Student: A helix-borne aspartate on this target, a lipocalin-like domain-containing protein from Cyclobacteriaceae, faces three positively charged side chains of a nanobody binder. Here are both chains, numbered sequentially rather than by an antibody scheme.

Target: MNRLPLFILILGLFSCNLDGNETSPSTNISVAELTEDLVQNSGLRVVQFIEDGVDETSDYTGFIFNFSTDGRVTATRNDQVVSGTYRVFRDDGETELAMIFPANSVLNEFTDDWYFRGKTNNRITFEDDDPDDDLDRIVFEY

Starting nanobody: DVQLQASGGGSVQAGGSLRLSCVASQNILIFIRLGWYRQVPGSQRERVALILLDTIKYAGSVEGRFTISRDNAKNSIYLQMNNLKPEDSAVYYCRARSGKSYWGQGTQVTVSS

The predicted pose of the binder on its target:
Amino acid sequence: MNRLPLFILILGLFSCNLDGNETSPSTNISVAELTEDLVQNSGLRVVQFIEDGVDETSDYTGFIFNFSTDGRVTATRNDQVVSGTYRVFRDDGETELAMIFPANSVLNEFTDDWYFRGKTNNRITFEDDDPDDDLDRIVFEY
Amino acid sequence: DVQLQASGGGSVQAGGSLRLSCVASQNILIFIRLGWYRQVPGSQRERVALILLDTIKYAGSVEGRFTISRDNAKNSIYLQMNNLKPEDSAVYYCRARSGKSYWGQGTQVTVSS
Repeated sequence: MNRLPLFILILGLFSCNLDGNETSPSTNISVAELTEDLVQNSGLRVVQFIEDGVDETSDYTGFIFNFSTDGRVTATRNDQVVSGTYRVFRDDGETELAMIFPANSVLNEFTDDWYFRGKTNNRITFEDDDPDDDLDRIVFEY
Repeated sequence: DVQLQASGGGSVQAGGSLRLSCVASQNILIFIRLGWYRQVPGSQRERVALILLDTIKYAGSVEGRFTISRDNAKNSIYLQMNNLKPEDSAVYYCRARSGKSYWGQGTQVTVSS
């Protein structure tokens, strides 16, 4: 029983091999790789949206996000289409997704620079860096 | 910079009513979210009511008892609270958000049995 920690350290090398199929997020990503993930995994859904530490995901349920190679992003719900723009860039060692949606749309809350925090095989996590408040987070699922 | 001033709290017997007001220092039409939140000491702040553009949402615990509204000419949002219960006792905060959140300082509501 108490030998499991030592055995787990040895198996930790096998767990590194399993990370290729695991949900553990990667905190480093290139601009090209993140852009490709967004564009090629068209049909992204919002599965978490946290704003000032409050889970507001239900306000955005049903929106489907599509990122295009030309810098356009659309969010579609029940035949409603909200069009915006995006870019992916590096700043201060972080890879960021900037999105701009019309100020008079429900998607204006997505207008920001969003810091990449990790991805799994079907999820991409972003956070807005506001040190004085609770967490702002978007999780896309594809 | 936007300032929000909440008022209208007070003490009331259960079954009573209060109307909260929140006045913004700017035109409230620029905000995507206008809402009321409440907090009991030691607990997380809870959303009570929200105007999200043309959609209104309420917490289930205030179903049919609370009404959020706005008066754009007065740069104000309101919370009409009817049939108040002791569990509604909290500090109530108004919020306005479009990309950034602005919070009022809060107004105390105390409901006694």

Tutor: That is the target's Asp59, paired with the binder's Arg33, Arg47 and Lys57. Every structure and binding outcome here is a prediction, with no measured affinity behind it.

Student: The binder's Arg95, in CDR3, forms salt bridges with target Glu51, Asp52 and Glu56, while Ser98 hydrogen-bonds to target Asn108. Does R95S with S98D weaken or strengthen the predicted association?

Tutor: Weakens it, leaving no reliable pose. Removing positive charge and adding negative charge probably suits this acidic surface poorly.

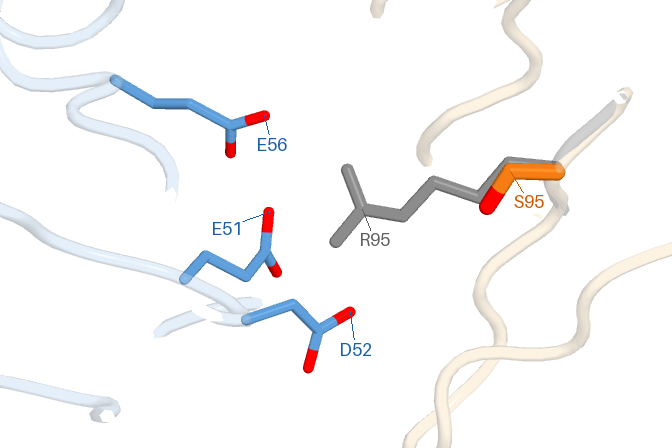
R95S overlaid on the earlier pose near target Glu51, Asp52 and Glu56, with the old side chain gray, the new orange and target residues blue. Only one of the repeated predictions is pictured each time, with dashes for its possible hydrogen bonds; some don't hold up in repeat predictions, and the text doesn't count them.

Student: Ile32 in CDR1 rests against target Asn104, and Leu53 in CDR2 against target Ser105 and Val106. Judge I32G with L53G: does predicted binding drop?

Tutor: Yes, it drops, and the binder's placement becomes uncertain. Glycines likely give up packing and loosen the loops.

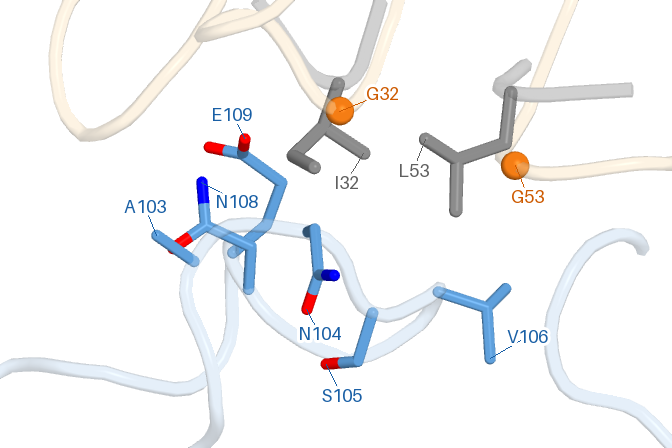
I32G and L53G beside target Asn104, Ser105 and Val106.

Student: R95P removes Arg95's salt bridges, and S101D replaces a CDR3 serine hydrogen-bonded to target Asp52. Is modelled binding preserved, improved or reduced?

Tutor: Reduced, with no trustworthy pose. Lost attraction, repulsion from the new aspartate or backbone strain from proline could each contribute.

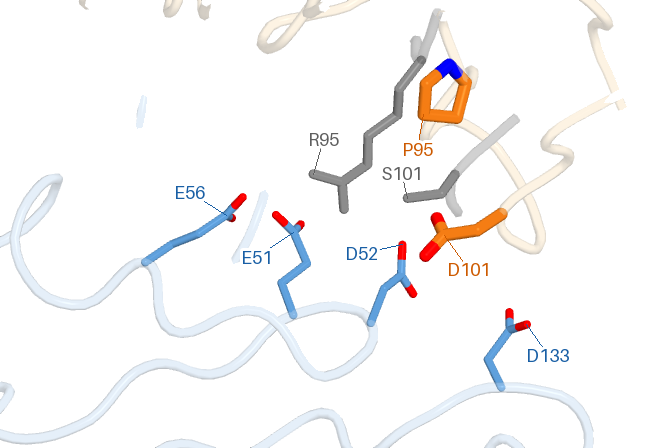
R95P and S101D overlaid on the earlier pose near target Glu51, Asp52 and Glu56.

Student: Lys57 in CDR2 pairs with target Asp59. Would K57H make the binder better?

Tutor: Probably not; it looks worse, and no convincing complex emerges. Histidine is shorter and mostly uncharged, so presumably cannot sustain the salt bridge.

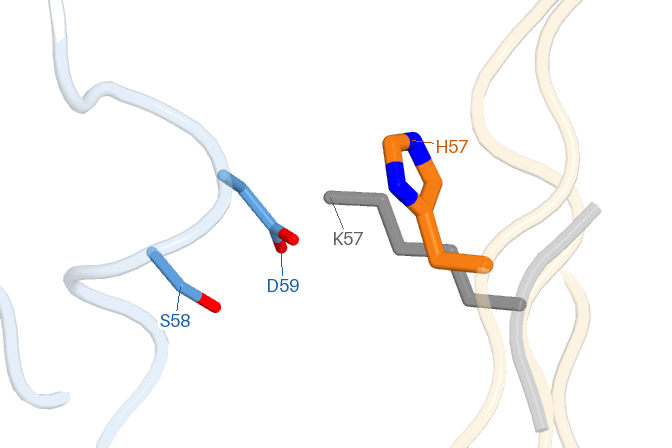
K57H beside target Ser58 and Asp59.

Student: Arg33 in CDR1 bridges to target Glu51, Glu56 and Asp59 and hydrogen-bonds to target Tyr60; Ser101 bonds to target Asp52. Does R33K with S101I leave predicted binding intact?

Tutor: No, it impairs it, and the pose is uncertain. Lysine offers fewer hydrogen-bond donors and isoleucine's side chain none, so either might matter.

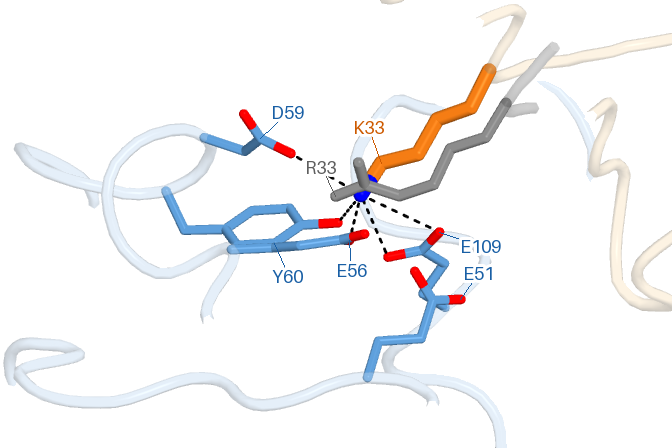
R33K among target Glu51, Glu56, Asp59 and Tyr60.

Student: Ile32 touches target Asn104, and Arg97 in CDR3 pairs with target Glu51, Asp52 and Glu109. Does I32V with R97L weaken or strengthen the computed association?

Tutor: Strengthens it, so this variant replaces the start as the current lead. Val32 packs against target Asn108, Leu97 against target Glu109, and Leu53 gains target Asn104. Arg97's salt bridges vanish, as does Arg95's to target Asp52. Better packing may compensate, but neither mutation can be credited alone.

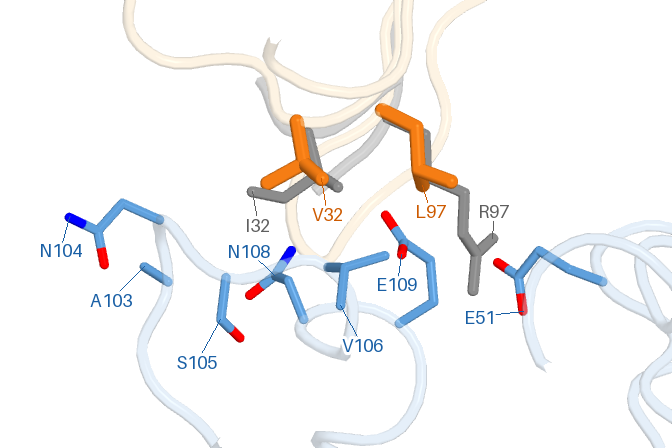
I32V and R97L near target Glu51, Asn104, Asn108 and Glu109.

Student: Leu52 in CDR2 lies against target Asp59 and Val106, and Ser98 bonds to target Asn108. Judge L52P with S98A: does predicted binding drop?

Tutor: Yes, steeply, with no dependable pose. Proline may distort CDR2, while alanine lacks the bonding hydroxyl.

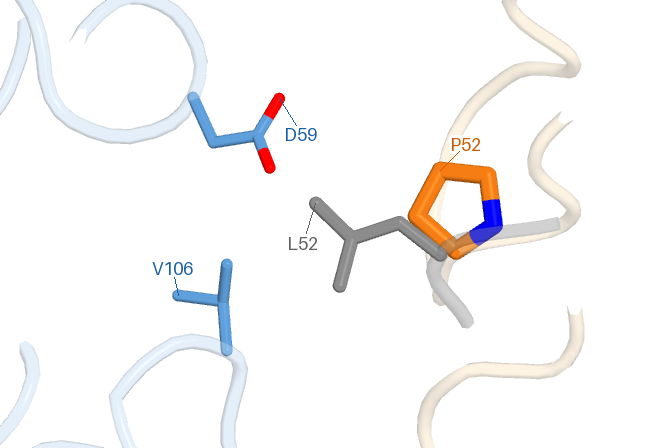
L52P near target Asp59 and Val106.

Student: Val32 now meets target Asn108. Is modelled binding preserved, improved or reduced following V32L?

Tutor: Greatly reduced, and the pose is unresolved. Valine and the original isoleucine both branch next to the backbone; leucine branches farther out and may fit poorly.

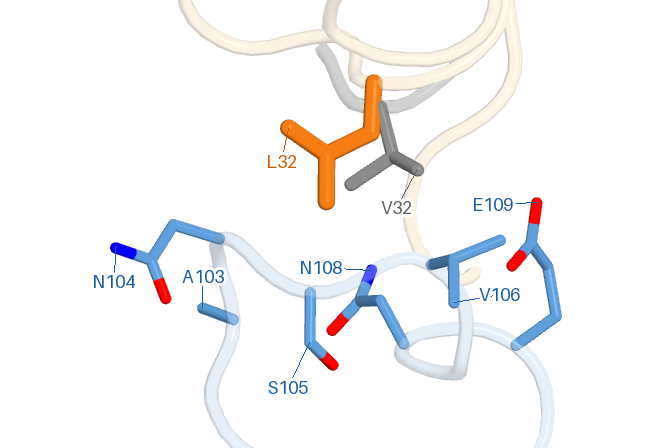
V32L beside the target stretch from Ala103 to Glu109.

Student: Arg33 now contacts target Glu56, Asp59, Tyr60 and Glu109, while Leu50 in CDR2 only grazes target Asp59. Would R33K with L50Y make the binder better?

Tutor: Probably, yes; it becomes the current lead. Lys33 keeps the salt bridges but loses the bond to target Tyr60. Tyr50 packs against and hydrogen-bonds to target Asp59, and framework Arg47 gains target Val54, Glu56 and Ser58, although Leu53 leaves target Asn104. These additions may outweigh the losses.

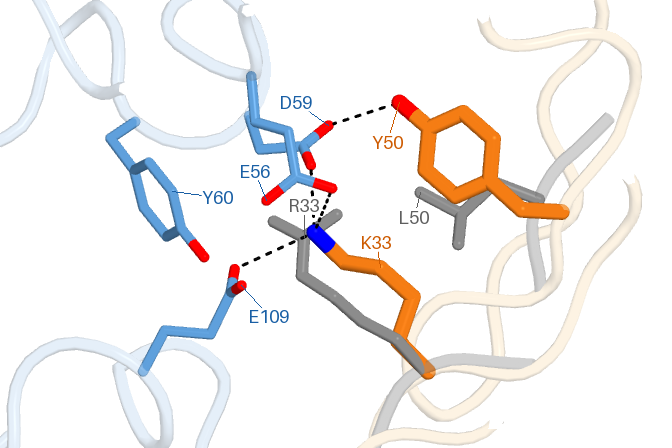
R33K and L50Y near target Glu56, Asp59, Tyr60 and Glu109.

Student: Ser98 now just brushes target Asn108. Does S98L leave predicted binding intact?

Tutor: No, it impairs it. Leu98 merely skims target Ala103 and Asn108. Lys33 gains a bond to target Tyr60, but Lys57 loses its bridge to target Asp59, perhaps the costlier change.

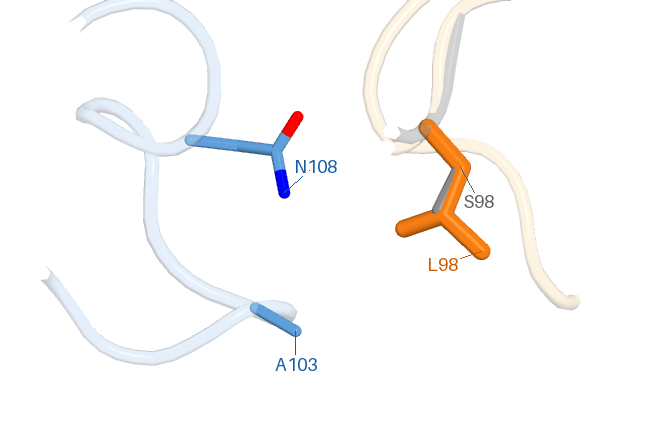
S98L near target Ala103 and Asn108.

Student: Ser101 sits lightly against target Glu51 and Asp52. Does S101I weaken or strengthen the computed association?

Tutor: Weakens it sharply. Ile101 packs against target Glu51, Arg95 bridges to that glutamate and Val32 reaches target Asn104, while Arg47 loses its bond to target Ser58. Those contacts hardly explain the fall; burying a carboxylate against hydrocarbon may be costly.

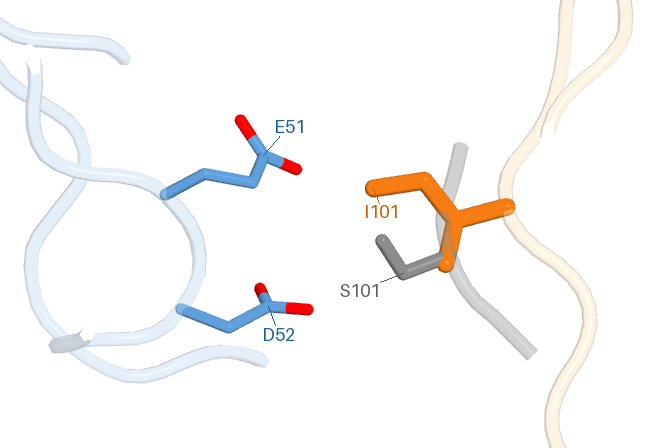
S101I beside target Glu51 and Asp52.

Student: Lys33 pairs with target Glu56, Asp59 and Glu109. Judge K33R: does predicted binding drop?

Tutor: No, it climbs, and this becomes the current lead. Arg33 keeps those bridges, packs against target Glu56 and bonds to target Tyr60, probably because its broad guanidinium group serves several partners. With arginine restored, L50Y stands isolated as the source of the earlier gain.

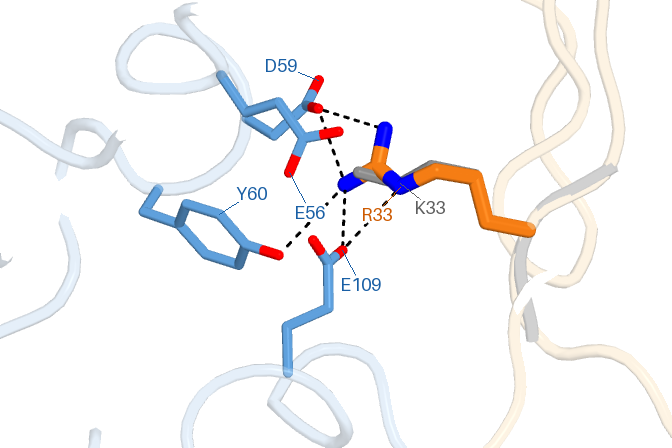
K33R among target Glu56, Asp59, Tyr60 and Glu109.

Student: Leu52 still contacts target Asp59 and Val106. Is modelled binding preserved, improved or reduced following L52R?

Tutor: Heavily reduced, with no credible pose. Despite the nearby acid, this spot seems to need compact nonpolar packing, which fits the proline variant's result too.

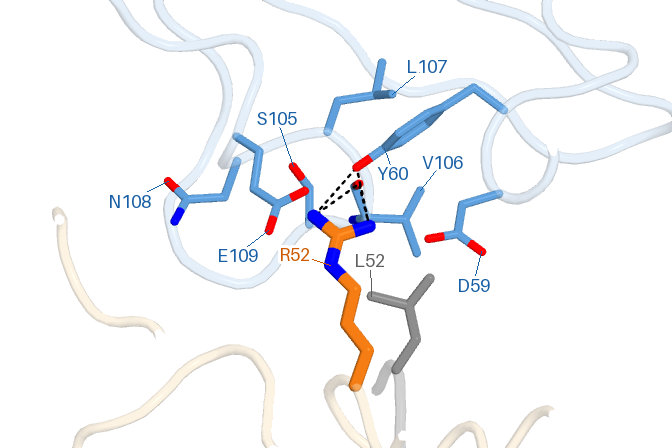
L52R near target Asp59 and Val106.

Student: Ile30 in CDR1 makes no lasting contact with the target. Would I30N make the binder better?

Tutor: Probably not; it looks about the same, so the current lead stays. Ser101 gains a bond to target Asp52, but Asn30 also stays clear of the target, which likely explains the indifference.

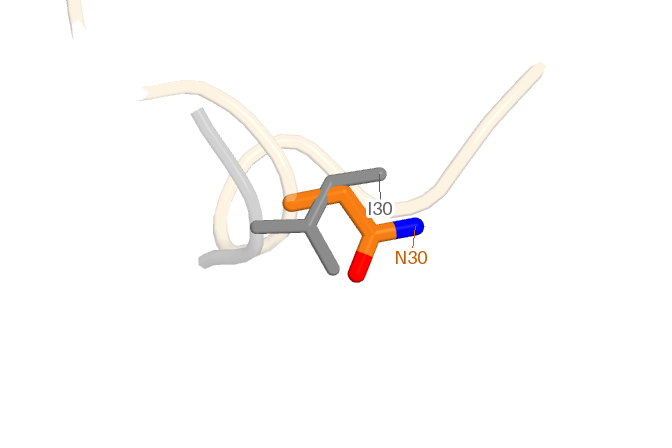
I30N, with no target residue close enough to draw.

Student: Leu97 packs against target Glu51 and Glu109, and Ser98 grazes target Asn108. Does L97R with S98L leave predicted binding intact?

Tutor: No, it impairs it. Arg97 bridges to both glutamates and bonds to target Asn108, while Leu98 packs against target Ala103. S98L was unfavorable alone, so arginine may not be responsible, but its new bonds do not rescue the variant.

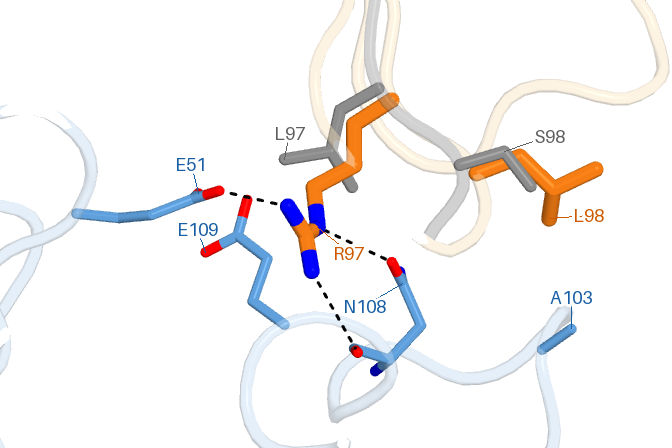
L97R and S98L near target Glu51, Ala103, Asn108 and Glu109.

Student: Which design comes out best overall?

Tutor: The one carrying I32V, L50Y and R97L. It is predicted to bind far better than the start, and its modelled interface is well defined.

Final nanobody: DVQLQASGGGSVQAGGSLRLSCVASQNILIFVRLGWYRQVPGSQRERVAYILLDTIKYAGSVEGRFTISRDNAKNSIYLQMNNLKPEDSAVYYCRALSGKSYWGQGTQVTVSS

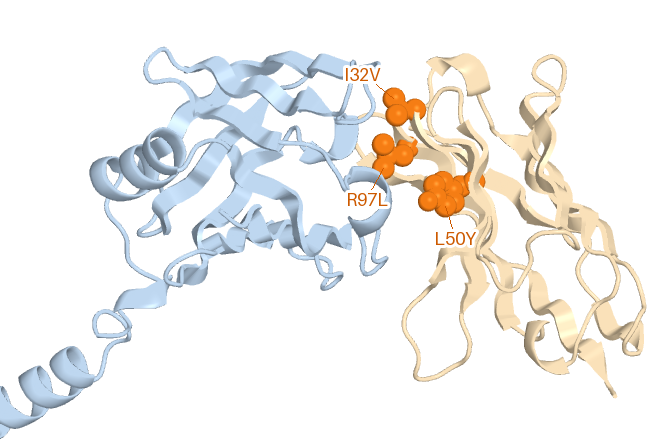
The final complex, with the target pale blue, the binder pale orange and side chains that differ from the start as orange spheres.

Student: So what does this target want from a binder?

Tutor: The predictions favor positive charge facing its Glu56, Asp59 and Glu109, supplied by the binder's Arg33, Arg47, Lys57 and Arg95, with arginine preferred to lysine at 33. They also favor Tyr50, which both packs against and bonds to target Asp59.

Around that core, they favor nonpolar packing: Leu52 and Leu53 against target Val106, Val32 against target Asn108, and Leu97 against target Glu51 and Glu109, though Val32 and Leu97 arrived together. Framework Tyr37 and Trp103 cover target Val54.

They argue against bulky hydrophobic replacements for the binder's Ser98 and Ser101, leucine at 32, histidine at 57 and arginine at 52. Glycines, prolines and added aspartates also fare poorly, though only in paired mutations. Even on this acidic surface, extra positive charge is no guarantee of better predicted binding.